Researcher: Which surface of this DUF7673 family protein from Comamonadaceae does the nanobody cover?

Target: MRPWHPTAEQLDALAKLWQLGQGDSSGEKAAAKLLLGLYNGRRFPFDLTDLRLLDEANLARALLVLEMDARPRQEVHELLGMIFQHPRGHFGDEFEWRAYELRLKGRTKKAFLPERARLCPVERV

Starting nanobody: EVQLVESGGGVVQPGGSLRLSCVASRIDFRLFIAAWYRQTPGNQRDWLATIYGGGITQYADSVKGRFTVSRDNAKNTVYLQMNSLRPEDTALYYCRDTLRDYWGQGTLVTVSS

The two are predicted to dock like this:
Amino acid sequence: MRPWHPTAEQLDALAKLWQLGQGDSSGEKAAAKLLLGLYNGRRFPFDLTDLRLLDEANLARALLVLEMDARPRQEVHELLGMIFQHPRGHFGDEFEWRAYELRLKGRTKKAFLPERARLCPVERV
Amino acid sequence: EVQLVESGGGVVQPGGSLRLSCVASRIDFRLFIAAWYRQTPGNQRDWLATIYGGGITQYADSVKGRFTVSRDNAKNTVYLQMNSLRPEDTALYYCRDTLRDYWGQGTLVTVSS
């Protein structure tokens, strides 16, 4: 048996929360900030009351992802790289760029800015 | 917008095999999370299998071991290989873009003597 892999529901929830987190509404930003907190909780602490901004379906997804990441064998940015076939195998630059867009503490280094182009789900090639 | 076109359906005898294809266009295929469903008259669509951009696959218990989902990124195509077909596999088979909730038109599979 291979080591633990997330359940189908957990992977689906992560993918959908990532997609949701690319928008600009309060609930969409809450999804982005949740995933940033899982990516690096010291640099991007998450305000638990922001879960109140999610509708019921996305709250259920958030709870699945929290359960998935409570005892991780792989990080959320690595799982997203597998889900979306990222060229470098992880979404680290995408998380750093999103934190920059949201003006969160733990500022994105300038070296990440040129690499962000065309990694968004809307455009790649 | 995303377009999904299924093909490969047909009539096959019990115990036979078919391979269904789903060609996706107007999408970055690496962001395409594809799922296969089937539907019989009067019933809801049943989930069968999912394949992620990175190649992870998941299957419903009812088809595990008989059906295999795969992808060919060069052809923007996802496949469903169906082996050991049974009469109860007779259905309209759909490809779905899971993230954007788009569906293809479906391709009919009939398993009959």
């Amino acid at each position: 048996m291979r080591p633990w892999h997330p359940t189908a529901e957990q992977l689906d929830a992560l993918a959908k929360l990532w997609q949701l987190g690319q928008g600009d509404s309060s609930g969409e930003k809450a999804a982005a900030k949740l995933l940033l907190g899982l990516y690096n909780g010291r640099r991007f602490p998450f305000d638990l009351t922001d879960l109140r901004l999610l509708d019921e379906a996305n709250l259920a997804r958030a709870l699945l992802v929290l359960e998935m990441d409570a005892r991780p064998r792989q990080e959320v940015h690595e799982l997203l790289g597998m889900i979306f076939q990222h060229p470098r195998g992880h979404f680290g630059d995408e998380f750093e760029w999103r934190a920059y867009e949201l003006r969160l503490k733990g500022r994105t280094k300038k070296a990440f800015l040129p690499e962000r182009a065309r990694l968004c789900p809307v455009e790649r090639v | 917008e995303v377009q999904l076109v299924e093909s490969g359906g047909g009539v096959v005898q019990p115990g036979g095999s078919l391979r269904l294809s789903c060609v996706a266009s107007r999408i970055d295929f690496r962001l395409f999370i594809a799922a296969w469903y089937r539907q019989t008259p009067g019933n809801q669509r049943d989930w069968l299998a999912t394949i992620y951009g990175g190649g992870i696959t998941q299957y419903a218990d009812s088809v595990k071991g008989r059906f295999t989902v795969s992808r060919d990124n060069a052809k923007n195509t996802v496949y469903l290989q169906m082996n050991s077909l049974r009469p109860e596999d007779t259905a309209l088979y759909y490809c779905r873009d899971t993230l954007r909730d788009y569906w293809g038109q479906g391709t009919l599979v009939t398993v009959s003597s």

Modeller: A largely hydrophobic patch: the target's helix bearing Ala8, Leu11 and Ala15, and its stretch from Met82 to Gln85. Nanobody numbering is sequential, and each step is compared with the parent, the best design so far. All structures and outcomes here are computed predictions, plausible but unverified by experiment.

Researcher: Is Gly53→Ile + Thr98→Tyr predicted to improve on the start? Gly53 in CDR2 makes a backbone hydrogen bond with target Ile83; Thr98 in CDR3 grazes target Asp12 and Lys16.

Modeller: No, it is a step backward, with no reliable pose. Either larger side chain might crowd the interface.

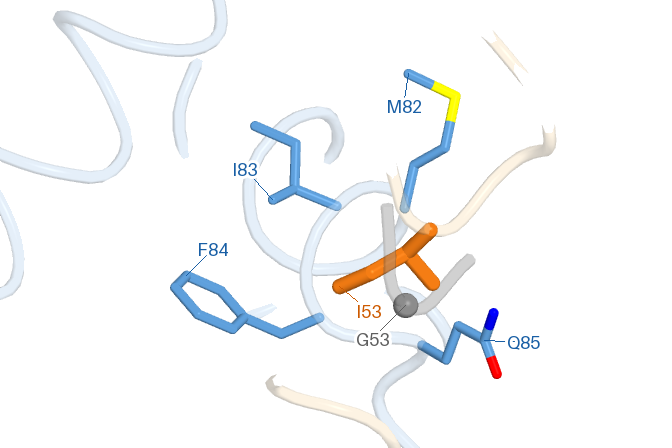
Gly53→Ile beside target Met82 to Gln85, with the old side chain gray, the new one orange and target residues blue. Only one of the repeated predictions is pictured each time, with dashes for its possible hydrogen bonds; the discussion ignores those that don't recur across predictions.

Researcher: In CDR1, Arg30 rests on target Gln85, and Ile33 on Ile83 and Phe84; CDR2's Gly54 bonds to the target's Met82 backbone. After Arg30→Gln + Ile33→Met + Gly54→Lys, is binding tighter or looser?

Modeller: Looser, the prediction suggests, and the placement is uncertain. Lysine may not tolerate glycine's backbone shape, though any of the three could be responsible.

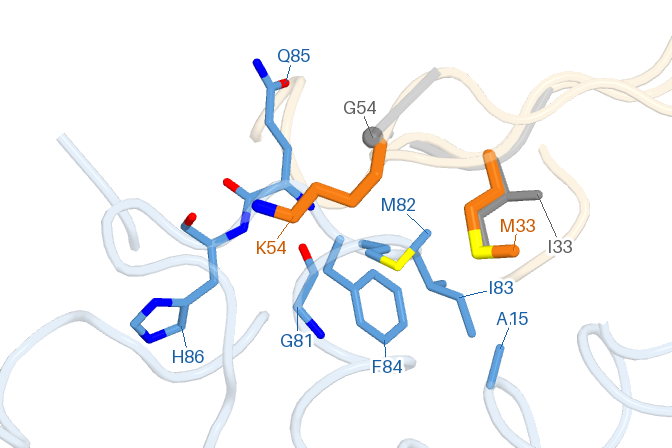
Ile33→Met + Gly54→Lys on the parent's pose, near target Ala15 and Gly81 to His86.

Researcher: Before I order Arg30→Gly + Ile56→Gly + Gln58→Glu, does it hurt? Besides Arg30 on target Gln85, CDR2's Ile56 touches target Leu11 and Met82, and Gln58 touches Ala8.

Modeller: Yes, predicted binding suffers, and no clear pose emerges. The glycines remove side chains that packed against the target, a plausible cost.

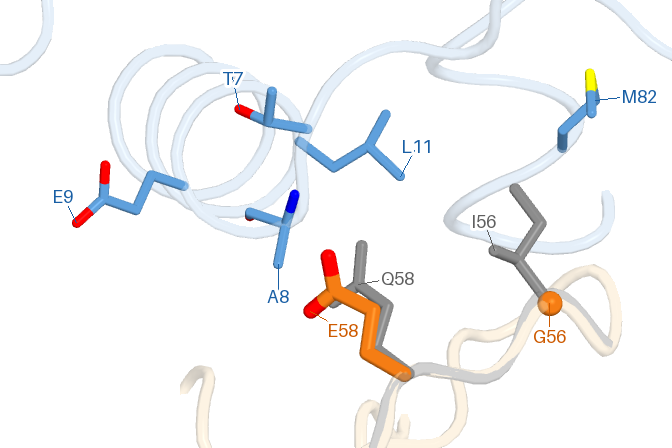
Gln58→Glu + Ile56→Gly on the parent's pose, near target Ala8, Glu9, Leu11 and Met82.

Researcher: Does Asp28→Glu + Tyr52→Phe + Ile56→Leu bind better? CDR1's Asp28 brushes target Glu123, CDR2's Tyr52 lies on Leu11 and Ile83, and Ile56 on Leu11 and Met82.

Modeller: No, it is predicted to bind worse, without a dependable pose. All three are conservative; losing the tyrosine hydroxyl might matter, but that isn't isolated.

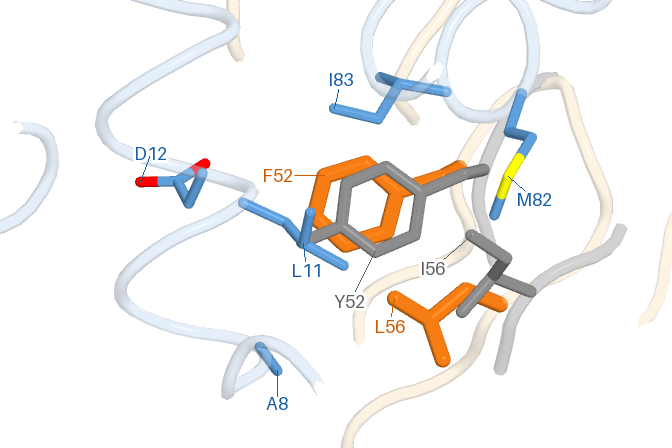
Tyr52→Phe + Ile56→Leu among target Ala8, Leu11, Asp12, Met82 and Ile83.

Researcher: Imagine Asp28→Leu + Ile56→Asp, replacing the same residues by target Glu123 and by Leu11 and Met82. How would affinity compare?

Modeller: Lower than the parent's, as modelled, with the pose unresolved. A carboxylate probably sits poorly against those nonpolar side chains.

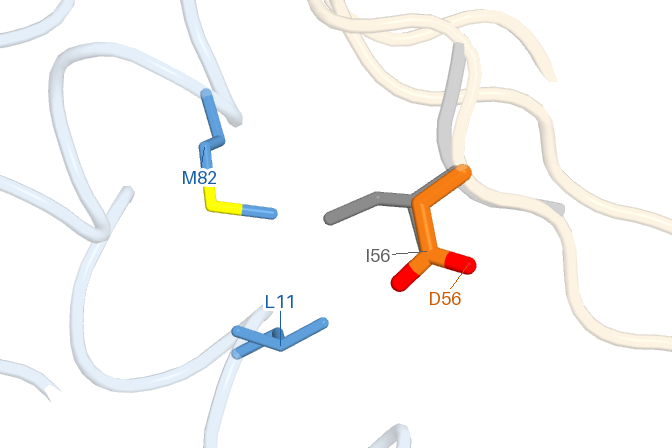
Ile56→Asp on the parent's pose, beside target Leu11 and Met82.

Researcher: Is Asp28→Tyr alone an improvement? The aspartate only skims target Glu123.

Modeller: No, a predicted setback, with no trustworthy pose. So faint a contact doesn't explain it.

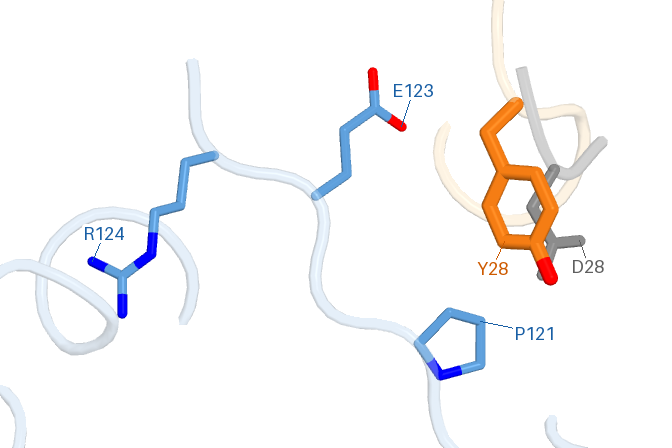
Asp28→Tyr near target Pro121, Glu123 and Arg124.

Researcher: Thr98 lightly touches target Asp12 and Lys16. After Thr98→Asn, is binding more or less avid?

Modeller: More avid in the prediction, so this becomes the parent. Asn98 touches them just as lightly, but binder Asp101 gains a salt bridge to target Lys16, and Arg30 reaches target Leu119. The benefit may be indirect, through how CDR3 settles.

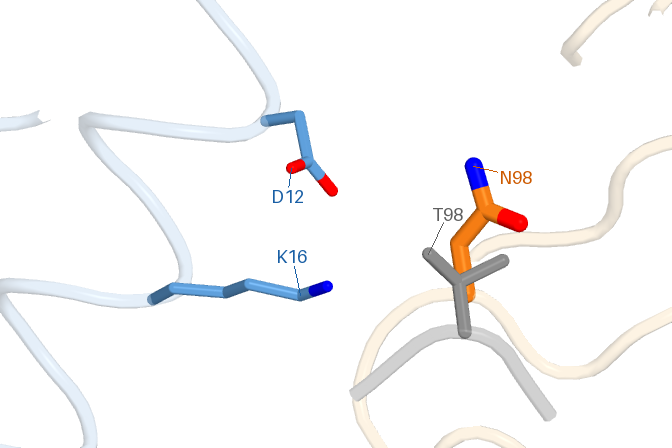
Thr98→Asn beside target Asp12 and Lys16.

Researcher: Would Ala34→Gly + Ile56→Leu + Arg100→Phe hurt? CDR1's Ala34 has no lasting contact, Ile56 now rests on target Met82, and CDR3's Arg100 grazes Pro121.

Modeller: No, predicted binding improves greatly, and all three carry forward. Gly34 still has no steady partner, Leu56 meets target His5, and Phe100 lies on Gln19. Binder Leu31 gains target Trp18, while binder Phe29 and Leu99 add hydrogen bonds involving backbone to Gln85 and Lys16, respectively. The loops seem better seated, but no single mutation can take the credit.

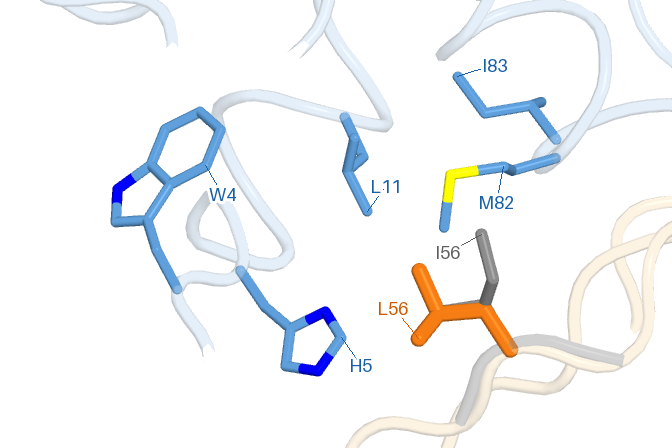
Ile56→Leu among target Trp4, His5, Leu11, Met82 and Ile83.

Researcher: Does Leu99→Lys bind better? This CDR3 leucine nestles among target Ala15, Lys16, Gln19 and Phe84, with that backbone bond to Lys16.

Modeller: No, far worse by prediction, and the pose becomes unreliable. It likely forces a positive charge into a partly nonpolar niche beside another lysine.

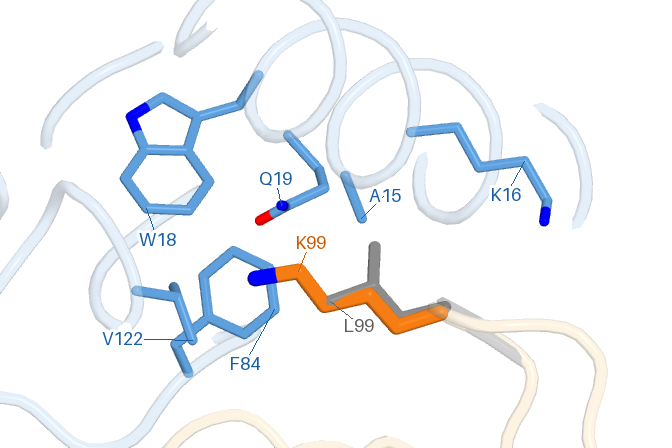
Leu99→Lys on the parent's pose, among target Ala15, Lys16, Trp18, Gln19 and Phe84.

Researcher: How would Arg30→Lys + Gly53→Ile + Phe100→Gln compare? Arg30 pairs backbones with target Gln85 and touches it and Leu119; Gly53 bonds to Ile83; Phe100 covers Gln19.

Modeller: Much lower predicted affinity. Lys30 merely brushes target Phe84, and Gln100 has no steady partner. Ile53 keeps its backbone bond and touches Phe84. Binder Tyr52 and Asn98 gain hydrogen bonds, but Phe29 loses target Gln85, Leu31 loses Trp18, and Ile33 loses Ile83. A loosened CDR1 probably outweighs the gains.

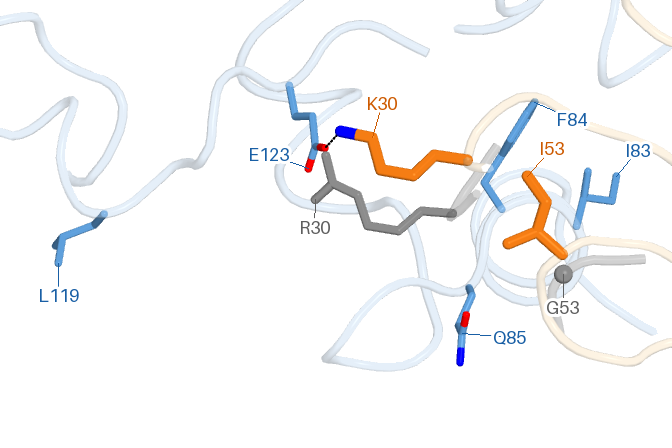
Gly53→Ile + Arg30→Lys near target Ile83, Phe84, Gln85 and Leu119.

Researcher: Is Leu31→Lys + Gln58→Ala an improvement? Leu31 sits on target Trp18 and Phe84; Gln58 touches Ala8 and hydrogen-bonds to the Pro6 and Ala8 backbone.

Modeller: Yes, a predicted improvement, and the new parent. Lys31 hydrogen-bonds to target Gln19 and lies along Phe84 and Val125, which may suit its nonpolar stem and polar tip. Ala58 just grazes target Ala8, whose backbone now bonds to binder Tyr52, and Asn98 bonds to target Asp12. Either mutation could drive the gain.

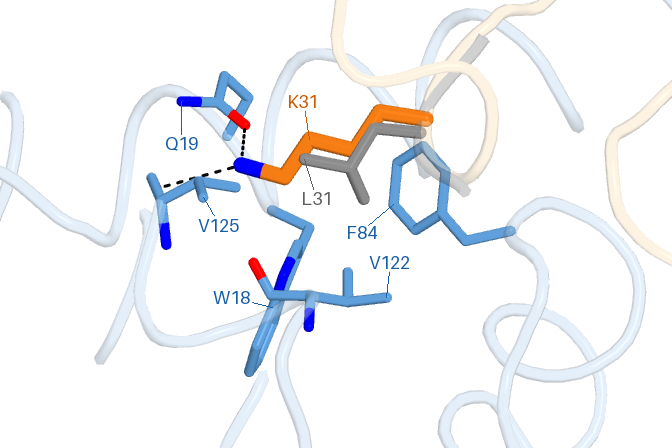
Leu31→Lys among target Trp18, Gln19, Phe84, Val122 and Val125.

Researcher: Asp28 now has no steady contact, while Lys31 holds target Gln19, Phe84 and Val125. Is Asp28→Trp + Lys31→Tyr tighter or looser?

Modeller: Far looser, as computed. Trp28 meets target Glu123, and Tyr31 meets Phe84, Cys120 and Pro121. The pose shifts, costing binder Arg30 its backbone bond to Gln85 and Leu99 its contact with Gln19. The rings may pull the binder out of register.

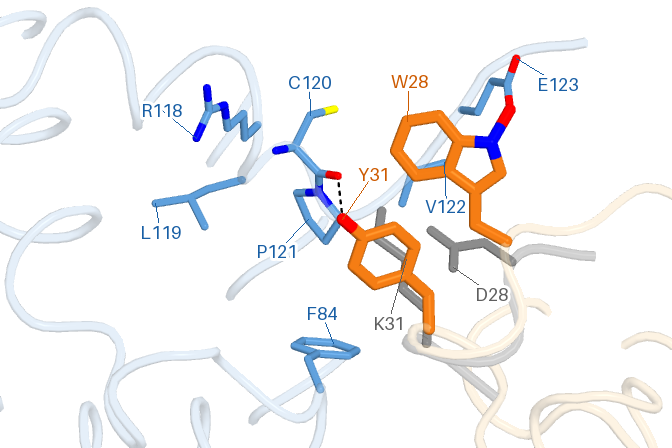
Lys31→Tyr + Asp28→Trp near target Phe84 and Arg118 to Glu123.

Researcher: Before I order Leu99→Val, does it hurt? The leucine still spans target Ala15, Lys16, Gln19 and Phe84.

Modeller: Yes, predicted binding drops. Valine keeps the backbone bond and touches Gln19 and Phe84, but no longer packs against Ala15 or Lys16. It seems too short to fill the niche.

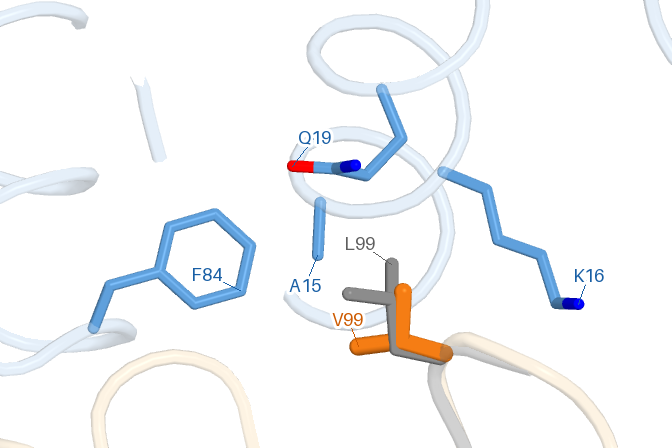
Leu99→Val among target Ala15, Lys16, Gln19 and Phe84.

Researcher: Does Arg30→Pro + Tyr52→Asp + Gly54→Tyr bind better? Arg30 and Gly54 pair backbones with target Gln85 and Met82. Tyr52 covers target Leu11 and Ile83 and hydrogen-bonds to Ala8 and Asp12.

Modeller: No, it is predicted to be much worse, with no settled pose. Proline cannot donate a backbone hydrogen bond, aspartate may repel target Asp12, and tyrosine may crowd a tight turn.

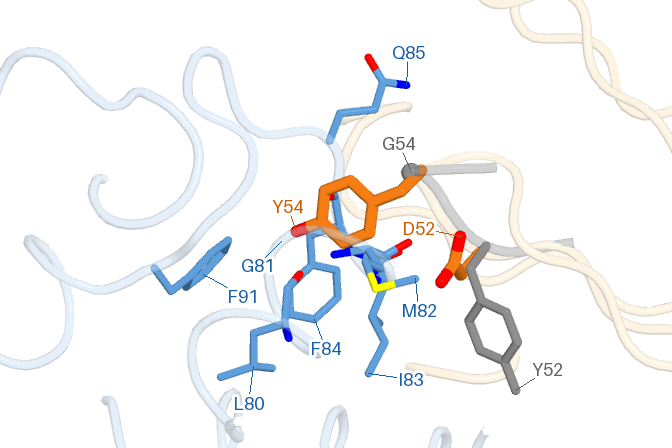
Gly54→Tyr + Tyr52→Asp on the parent's pose, near target Leu80 to Gln85 and Phe91.

Researcher: Imagine only Tyr52→Val, at that spot among target Ala8, Leu11, Asp12 and Ile83. How would affinity compare?

Modeller: Far lower in the model, which cannot place the binder reliably. Valine lacks both ring and hydroxyl, so packing and hydrogen bonds probably go together.

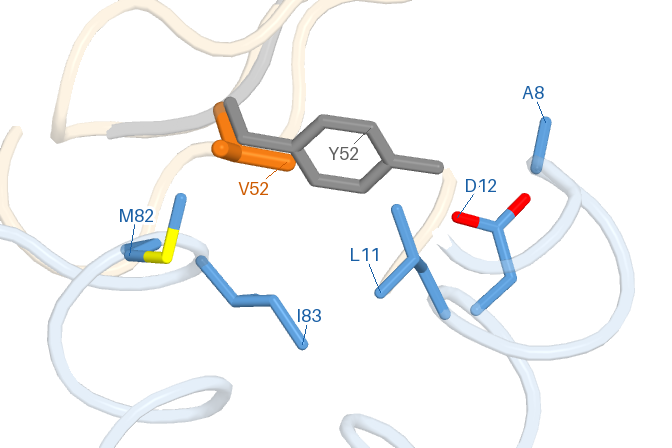
Tyr52→Val on the parent's pose, among target Ala8, Leu11, Asp12, Met82 and Ile83.

Researcher: Is Ile33→Leu + Gly53→Asp an improvement? Ile33 presses on target Ile83 and Phe84, and Gly53 bonds to the Ile83 backbone.

Modeller: No, a large predicted step backward, leaving the pose in doubt. Charge beside this hydrophobic stretch could be costly, as could leucine's different branching.

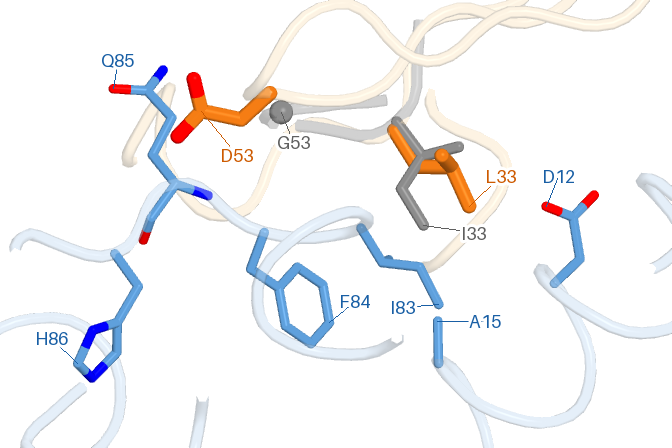
Ile33→Leu + Gly53→Asp on the parent's pose, near target Ala15, Ile83, Phe84 and Gln85.

Researcher: Is Ile33→Trp + Gly55→Ala + Asp101→Asn more or less avid? Ile33 has those same partners, CDR2's Gly55 brushes target Met82, and CDR3's Asp101 forms the salt bridge with Lys16.

Modeller: Much less avid, by prediction, with no convincing pose. Tryptophan may be too bulky, and asparagine gives up the charge pairing.

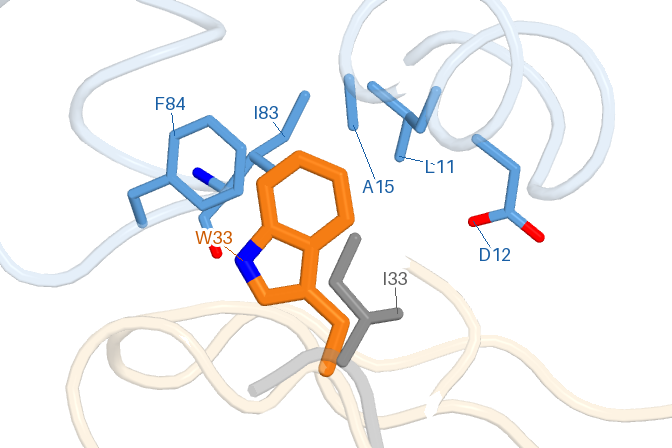
Ile33→Trp on the parent's pose, near target Leu11, Ala15, Ile83 and Phe84.

Researcher: Would Phe100→Met hurt? The ring rests on target Gln19.

Modeller: No, it is predicted to be essentially neutral, and the parent stays. Methionine makes no steady contact, so the ring's packing appears dispensable.

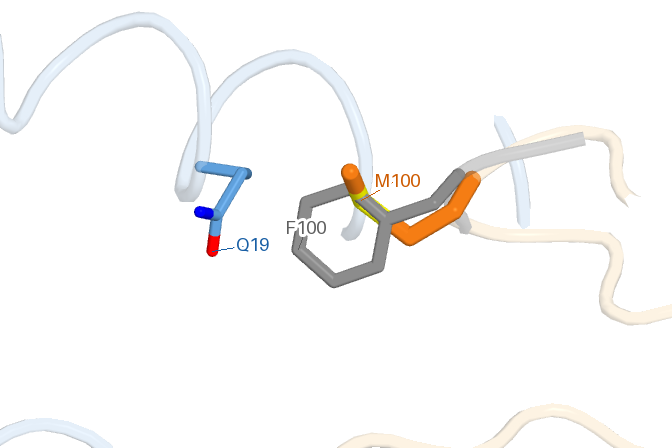
Phe100→Met beside target Gln19.

Researcher: Which design comes out best, and what does this target want?

Modeller: The one carrying Leu31→Lys + Ala34→Gly + Ile56→Leu + Gln58→Ala + Thr98→Asn + Arg100→Phe, with a confidently modelled interface and far better predicted binding than the start.

Final nanobody: EVQLVESGGGVVQPGGSLRLSCVASRIDFRKFIGAWYRQTPGNQRDWLATIYGGGLTAYADSVKGRFTVSRDNAKNTVYLQMNSLRPEDTALYYCRDNLFDYWGQGTLVTVSS

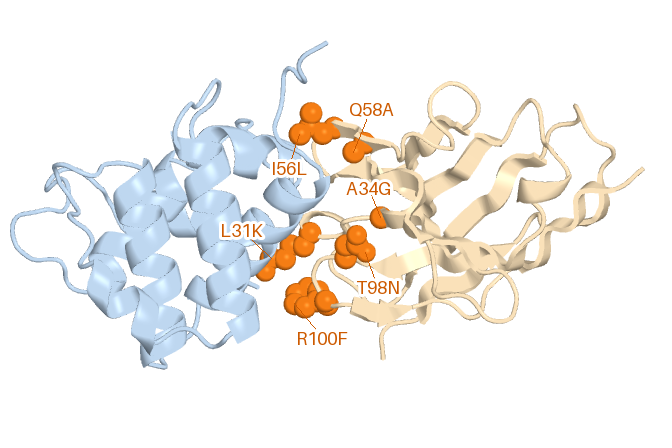
The final complex, with the target pale blue, the binder pale orange and side chains differing from the start as orange spheres.

Modeller: The predictions favor two anchors on the binder: Tyr52, combining packing on target Leu11 and Ile83 with hydrogen bonds, and Leu99, nonpolar and long enough to span target Ala15 to Phe84. They also favor backbone pairing of binder Arg30, Gly53 and Gly54 with target Gln85, Ile83 and Met82, flanked by aliphatic Ile33 and Leu56, though that evidence comes from combined mutations.

Polar partners suit the rim: binder Lys31 for target Gln19, Asn98 for Asp12 and Asp101 for Lys16. Binder position 100 accepts phenylalanine or methionine. The predictions argue against shrinking either anchor, putting charge into the hydrophobic center, enlarging those glycines or replacing the binder's Asp28 with a ring.